# Mutating an antibody Fv against a bacterial four-helix bundle protein

The starting design is an antibody Fv whose heavy chain (HC) and light chain (LC) loops lie across the helices of its target, a bacterial four-helix bundle protein. Nothing here is measured experimentally: structures and binding effects alike are computed predictions.

Target sequence: MMGETLETLKAYQLACALRKEAFRISRCFPWDDRRGAEHLRETARQITQSMAEGYHRNGYAEKIQFFRYALTSTLELGDQIGAASDAGYVGEDDRDSRLEQVTEVARVTRGYIRFLERQRD

Starting design: VH: QVQLQESGAELMKPGASVKLSCKTSGYSSIFYAMEWLKQRPGHGLEWVGEIRYFDGDAKYNEKFKGRATFTADTSSNMAYMQLSSLTTEDSAIYYCARLLGPTMRSLAYWGQGTSVTVSS VL: DIVMTQSPSSLSVSAGEKVTLSCKSSQSLRFFFPNKNFLAWYQQKPGQAPKLLIYGASTRASGVPDRFTGSGSGTDFTLTISSVQAEDLAVYYCQNSNIGSTTFGAGTKLELK

Backbone model:
């Protein structure tokens, strides 16, 4: 029987890749906006941590709730990357690449939520 | 500074449909959702549902599912709610509202409200 | 759905008095990750839309005076107005602000004598 793990979940793999890029972007923030950099890192961690929490729950209702938080945290990160670009911390090409990455994580996460909803039903 | 401007009051007959609009000015992002709420005189606030701008995904309070339809036009920063098969129980003030942020579901920005009156 | 119960339904006080409004939820609003209480308070003055006062059970929204304090955790929450002023005449609503469920209490009407 094939075993599934959190590390093989596509949504989690993409979220981890996005988190790495968010950490890199956070280092581009100036010292006087250190709180903004900390917020970006916190949001990126919330995506993957919420997926990990949901993955290890036994009930589908709980799993769905945690993955919904991961989805909304992904959207929050997208908003923060846009704001960082508006502030001049991130170039337009980098911004566009990261927002495409955000969109992909969001869509794959939504797809997994719909899968979980079908299993519950 | 975010502001939400709703459409004007509506006088309707039972069985008709109404379409309400909500325009956002100031900061906007495709990563937000527009929330819709109902408040009847002498009653509290009731969530009608939401539409997410980024993919147009809509969620509805079960009480309104099948009668409420949300749409959005991100190019004009407009969101719409259509409510069909009106009854006198639909007479209320309807608010559009936006969350403080995509994660926290606290309603930080509110429209002024649209009065809908349904009478024979 | 999570039922939000507010008490009292109305309250009449003199200016300068301290008031405490209660909000109870039928299920815990504390979510261990991110370890926050998903509870909000709103003020609605006659003829106006609601205004966000408190989110996360205890964090004041921008521009909200210090006399408004939110507290509590889990299922029991309070809004305290340390010294009621004339402009505080309103209905106060609590809200379950957790994702996947959005419900409001019936409100507490605050009147001044």

Numbering runs sequentially along each chain rather than following an antibody scheme. Binder residues are prefixed HC or LC, and unprefixed residues belong to the target.

In CDR-H1, HC Phe31 rests against Leu75, Gly78, Leu99 and Val102, while HC Tyr27 and HC Tyr32 hydrogen-bond to Asp79. In CDR-H2, HC Phe54 lies over Leu75, Thr103, Ala106 and Arg107, and HC Asp55 and HC Asp57 pair with Arg110. CDR-H3 meets Leu75 and Glu76, and the LC covers the surface around Gln46, Gln65 and Tyr69. Each variant is built on, and compared with, the baseline, meaning the best design so far.

## 1. HC Y27D + HC F31M + LC F33A

The predicted outcome of these mutations is a large loss of binding. The variant cannot be placed reliably on the target, so only the old contacts offer clues. HC Asp27 puts a negative charge where tyrosine bonded to Asp79, HC Met31 replaces a ring on a hydrophobic patch, and LC Ala33 gives up the ring against Gln46 and Gln49. Their separate costs are unknown.

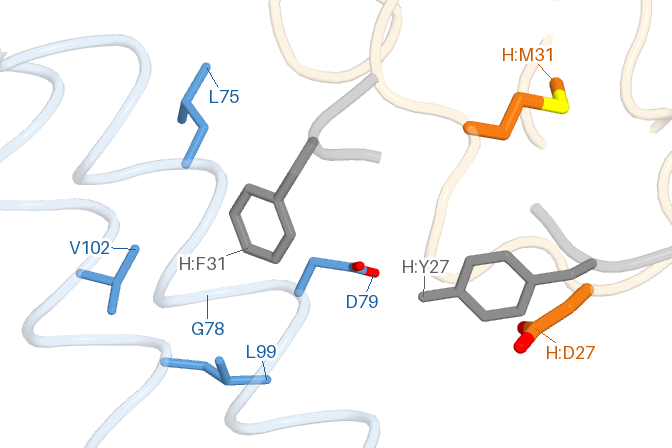
HC F31M and HC Y27D are overlaid on the earlier pose near Leu75, Asp79, Leu99 and Val102, with old side chains gray, new ones orange and target residues blue. Throughout, dashed lines are the polar contacts of just the one model drawn; the text counts only contacts that most of the models share.

## 2. HC D57E + LC F33L

Set against the baseline, this variant is predicted to bind about the same. HC Glu57 keeps the salt bridge to Arg110 but not to Arg114. In CDR-L1, LC Leu33 holds Gln49 and releases Gln46, while LC Phe32 gains contact with Glu53. These conservative changes may roughly balance, and the baseline stays.

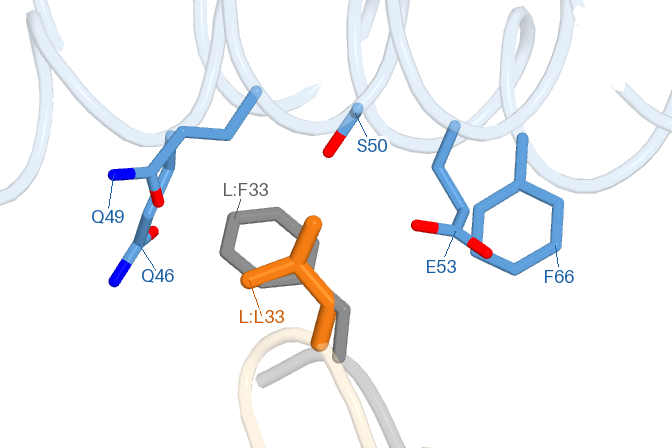
LC F33L is shown with Gln46, Gln49 and Glu53.

## 3. HC F31P + LC F33L + LC P34R

Next to the baseline, this variant is expected to bind far worse, and no dependable pose emerges. LC F33L was tolerated in variant 2, and LC Pro34 only grazed Gln46. Suspicion therefore falls on HC Pro31, which restricts the backbone and cannot cover the Leu75 patch as a ring does, although LC Arg34 could also disturb its loop.

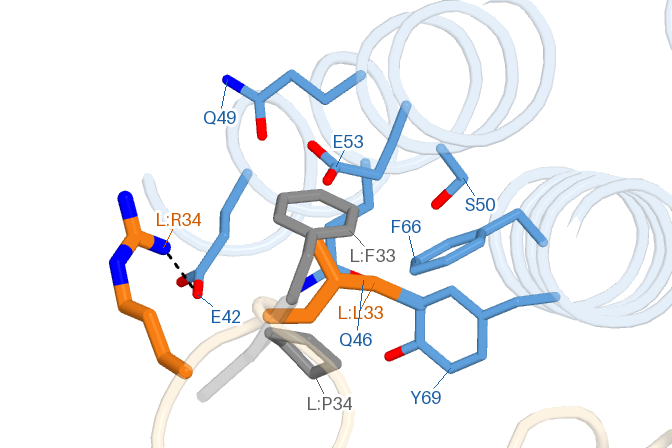
LC F33L and LC P34R are shown with Gln46, Gln49 and Tyr69.

## 4. LC F33P + LC I99L

In this variant, the modelled interaction is essentially preserved. LC Pro33 moves from Gln46 and Gln49 to Ser50, Phe66 and Tyr69. In CDR-L3, LC Leu99 keeps Arg68 and Tyr69 but loses Thr72 and the backbone hydrogen bond to Gln65. The new packing may offset those losses, and neither mutation is kept.

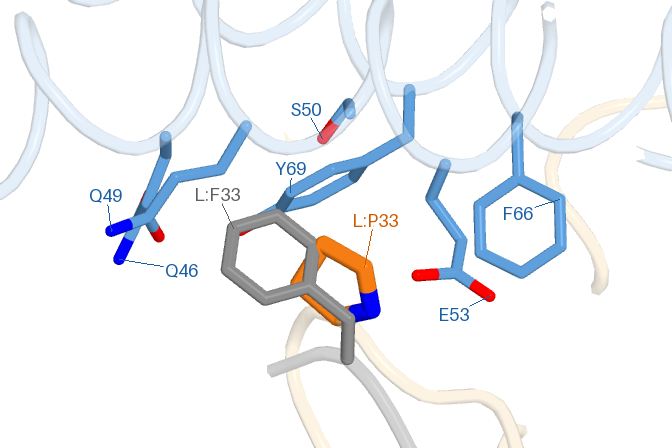
LC F33P is shown with Gln46, Gln49, Ser50, Phe66 and Tyr69.

## 5. HC R52E + LC F33H

The outcome of this pair is a predicted gain in binding. HC Arg52 in CDR-H2 sat close to the like-charged Arg110. HC Glu52 only brushes Leu75 and Arg110, so any benefit probably comes from removing repulsion. LC His33 adds a hydrogen bond to Gln46, and HC Phe54 now packs against Arg110. Both mutations enter the baseline.

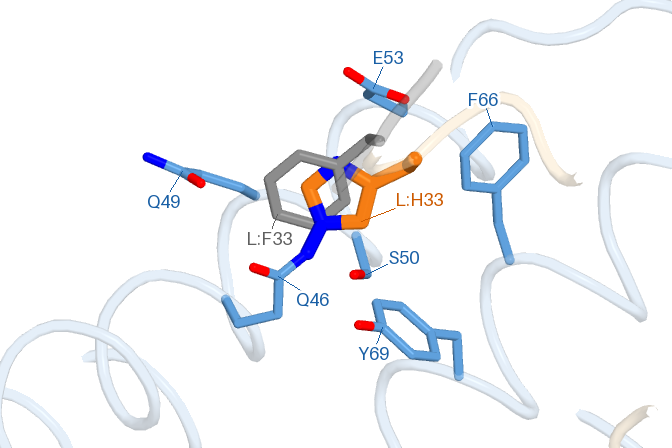
LC F33H is shown with Gln46 and Gln49.

## 6. HC D57E + HC G101T

Compared with the baseline, this variant is predicted to bind tighter. HC Glu57 still lies against Arg110, but its salt bridge is now only to Arg114. HC Thr101 lightly touches Glu76, where glycine made no stable contact, and HC Thr103 gains a hydrogen bond to the Thr72 backbone. Since HC D57E brought no gain in variant 2, the threonine may be helping by steadying CDR-H3, though it is not tested alone. Both mutations are carried forward.

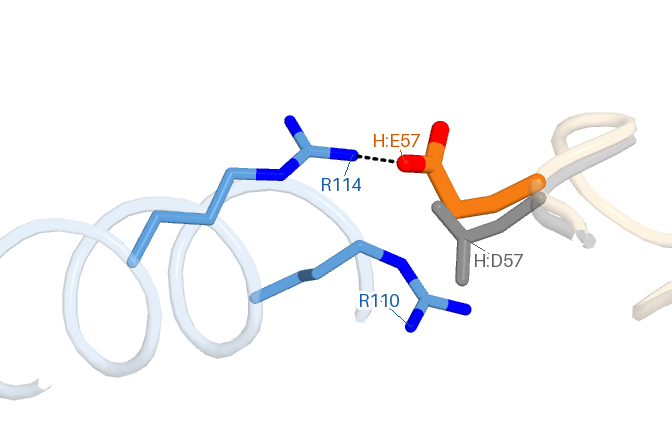
HC D57E is shown with Arg110 and Arg114.

## 7. HC Y32S + HC F54L

This variant is expected to bind the target worse than the baseline does. HC Ser32 loses tyrosine's hydrogen bond and packing with Asp79, probably because it is too short. HC Leu54 touches Thr103 instead of spanning Leu71, Leu75, Ala106 and Arg110. New salt bridges, from HC Glu52 to Arg110 and HC Asp55 to Arg107, apparently cannot replace the aromatic contacts. The baseline stands.

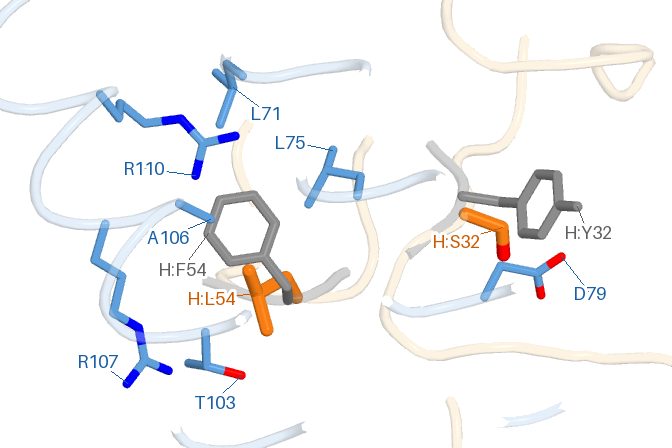
HC F54L and HC Y32S are shown with Leu71, Leu75, Asp79, Thr103, Ala106 and Arg110.

## 8. HC P102N + LC P34I + LC N98L

With these mutations, the computed interaction is weakened. HC Pro102 packed against Leu75 and Glu76, whereas the polar HC Asn102 merely grazes Glu76, and neighboring HC Thr103 loses hydrogen bonds to Thr72 and Glu76. LC Ile34 retains contact with Tyr69, but LC Leu98 cannot make asparagine's hydrogen bond to Gln65, and LC Ile99 loses its own. Both CDR3 loops may contribute, and the variant is dropped.

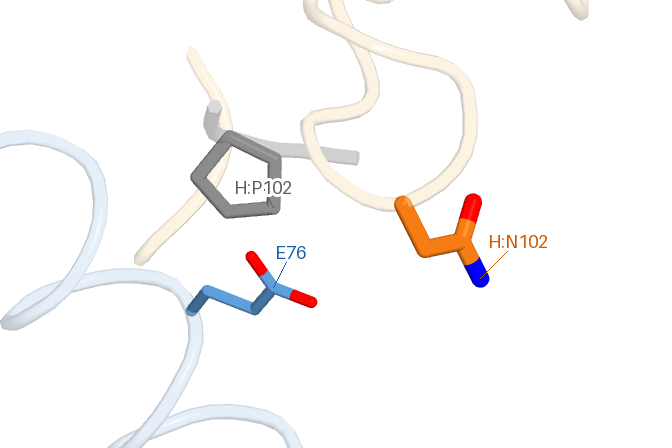
HC P102N is shown near Glu76, with the old binder overlaid on the new pose.

## 9. HC Y27H + HC D55Q + HC P102L

The predicted result of this combination is a loss of binding. HC His27 and HC Tyr32 both leave Asp79, although HC Ser29 bonds to it instead. HC Gln55 trades the Arg110 salt bridge for hydrogen bonds to Arg110 and the Thr103 backbone, while HC Glu52 picks up the charge pairing. HC Leu102 keeps proline's contacts, so any cost there may lie in loop shape. No single cause stands out, and nothing is retained.

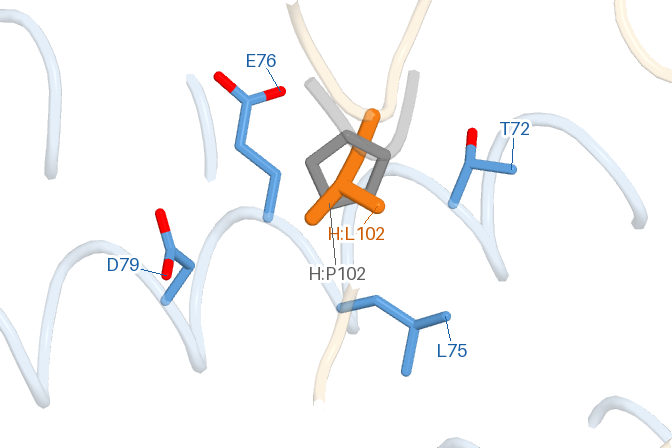
HC P102L is shown with Leu75 and Glu76.

## 10. HC S29H + HC F54I

Relative to the baseline, this variant is predicted to bind much more weakly. HC His29 loses serine's marginal contact with Asp79. HC Ile54 reaches Leu75 and Thr103 but abandons Leu71, Ala106 and Arg110, and an HC Glu52 salt bridge to Arg110 again brings no rescue. Together with variant 7, this suggests that branched side chains fit here less well than a flat ring, though the contacts do not explain why this loss is larger.

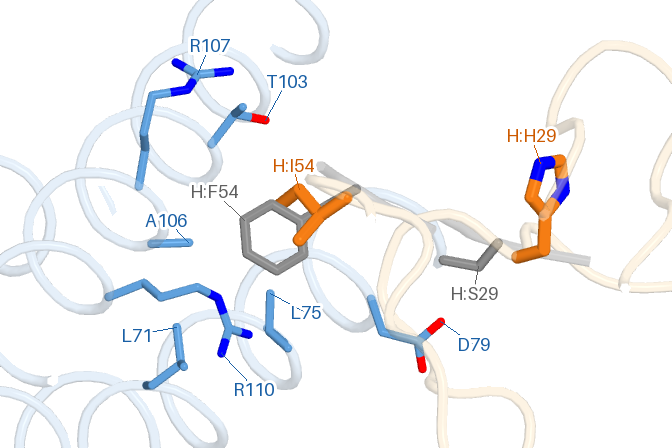
HC F54I and HC S29H are shown with Leu71, Leu75, Asp79, Thr103, Ala106 and Arg110.

## 11. HC F31D + HC T103L + LC G100R

Beside the baseline, this variant is expected to bind far worse, with no trustworthy pose. HC Asp31 would bring charge to the hydrophobic patch, HC Leu103 lacks a hydroxyl for hydrogen bonding, and LC Arg100 would approach the like-charged Arg68. Every replacement of HC Phe31 has now coincided with a lost pose, though always alongside other mutations.

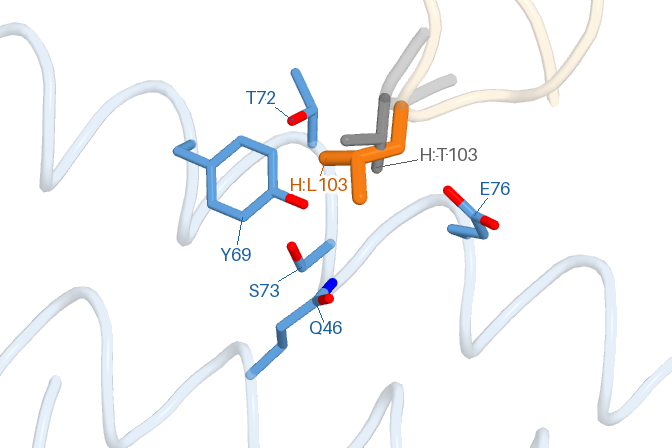
HC T103L is overlaid on the earlier pose near Thr72, Ser73 and Glu76.

## 12. LC H33F + LC K36R

In this variant, the predicted interaction holds at about the same strength. LC His33 has only glancing contacts in the current baseline, and the restored phenylalanine packs against Gln49, Ser50 and Phe66. Neither lysine nor arginine at LC position 36 engages the target steadily. The neutral reversion hints that HC R52E drove the gain in variant 5. The baseline is unchanged.

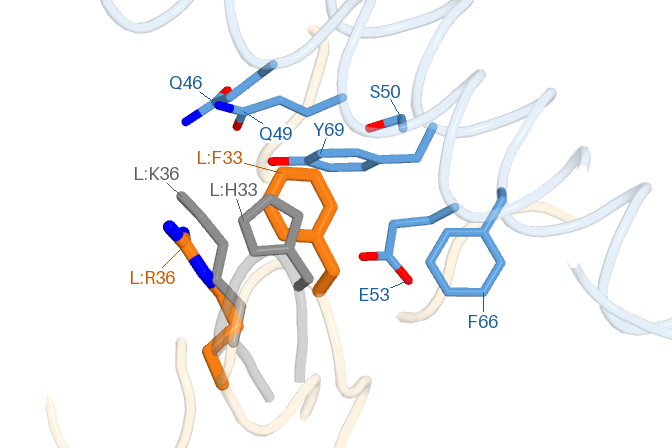
LC H33F and LC K36R are shown with Gln49, Ser50, Glu53 and Phe66.

## 13. HC Y27H + LC F38I

The computed outcome of this pair is no real change in binding. HC His27 keeps the hydrogen bond to Asp79 this time, so histidine alone is unlikely to explain variant 9. LC Ile38 loses phenylalanine's contact with Tyr69, but LC His33 takes it up, perhaps in compensation. Neither mutation is adopted.

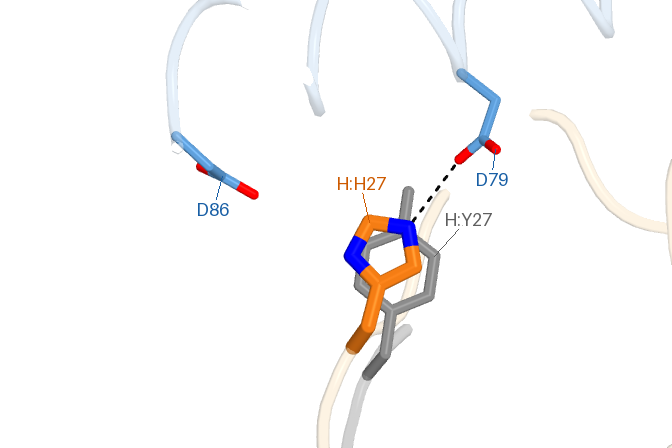
HC Y27H is shown with Asp79 and Asp86.

## 14. HC Y27F + LC F38M

This variant and the baseline are predicted to bind similarly. Lacking a hydroxyl, HC Phe27 only skims Asp79, suggesting that this hydrogen bond is dispensable. LC Met38 and LC Pro34 are both off Tyr69, while LC Phe32 gains Glu53 and Phe66. CDR-L1 seems able to redistribute its packing, and the baseline remains.

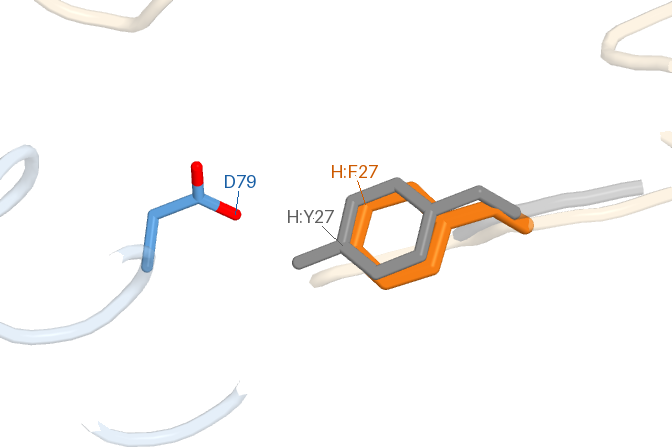
HC Y27F is shown with Asp79.

## 15. HC L99G + HC T103K + LC P34Y

Next to the baseline, this variant is predicted to bind better. HC Lys103 gives up threonine's side-chain hydrogen bonding but keeps the backbone bond to Glu76, lies along Thr72, Ser73 and Glu76, and reaches Gln46 with a hydrogen bond. Its length and positive charge plausibly suit this polar, acidic site. LC Tyr34 replaces proline's Tyr69 contact with a hydrogen bond to Ser73.

HC position 99 has no stable target contact before or after, but glycine may let CDR-H3 settle, as HC Thr101 now packs against Glu76 and HC Pro102 against Asp79. The credit cannot be divided, and all three mutations are kept.

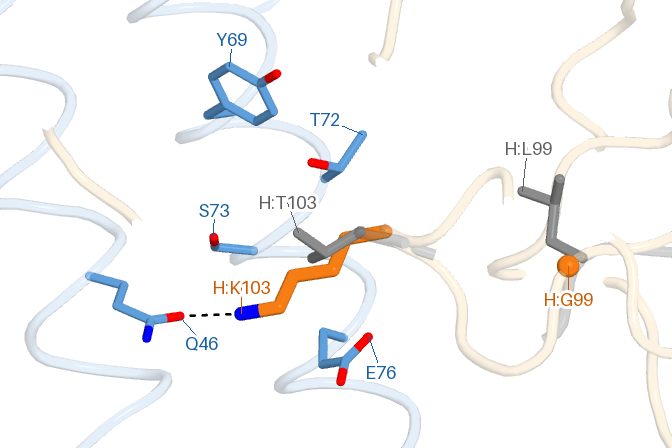
HC T103K and HC L99G are shown with Gln46, Thr72, Ser73 and Glu76.

## The final design and what the target favors

Variant 15 is the best design overall, carrying HC R52E + HC D57E + HC L99G + HC G101T + HC T103K + LC F33H + LC P34Y. Its interface is modelled with confidence, and its predicted binding is far better than that of the starting design.

Final design: VH: QVQLQESGAELMKPGASVKLSCKTSGYSSIFYAMEWLKQRPGHGLEWVGEIEYFDGEAKYNEKFKGRATFTADTSSNMAYMQLSSLTTEDSAIYYCARGLTPKMRSLAYWGQGTSVTVSS VL: DIVMTQSPSSLSVSAGEKVTLSCKSSQSLRFFHYNKNFLAWYQQKPGQAPKLLIYGASTRASGVPDRFTGSGSGTDFTLTISSVQAEDLAVYYCQNSNIGSTTFGAGTKLELK

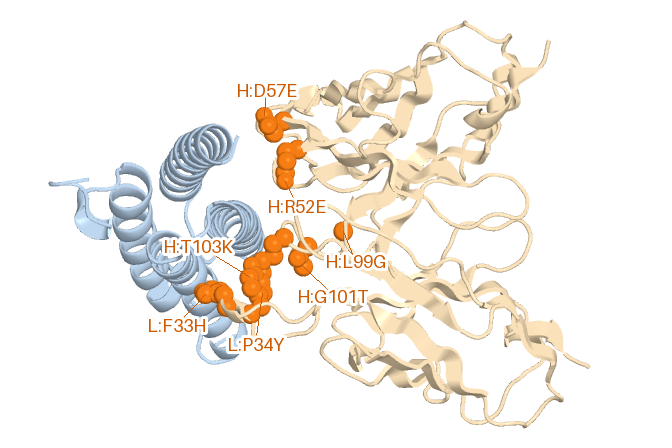
The final complex is shown with the target pale blue, the binder pale orange and side chains that differ from the start as orange spheres.

Because mutations were always combined, position-specific lessons are inferences. The predictions favor aromatic rings on the hydrophobic surface around Leu75, with HC Phe31 toward Leu99 and Val102 and HC Phe54 toward Leu71 and Ala106. Beside them, HC Tyr32 covers Asp79 and HC Pro102 rests on Leu75 and Glu76. Arg110 and Arg114 are best faced with acidic side chains at HC positions 52, 55 and 57.

Around Gln46, Ser73 and Glu76, the predictions favor side chains able to hydrogen-bond, such as HC Thr101, HC Lys103 and LC Tyr34. LC Phe31, LC Asn98 and LC Ile99 hold the region around Tyr69, while LC positions 33 and 38 tolerate several residues and HC position 27 accepts other rings.

The changes to avoid are removing the rings at HC positions 31, 32 and 54, replacing HC Pro102, and placing like charges near Arg110 or Asp79. In these models, added salt bridges do not make up for lost aromatic packing.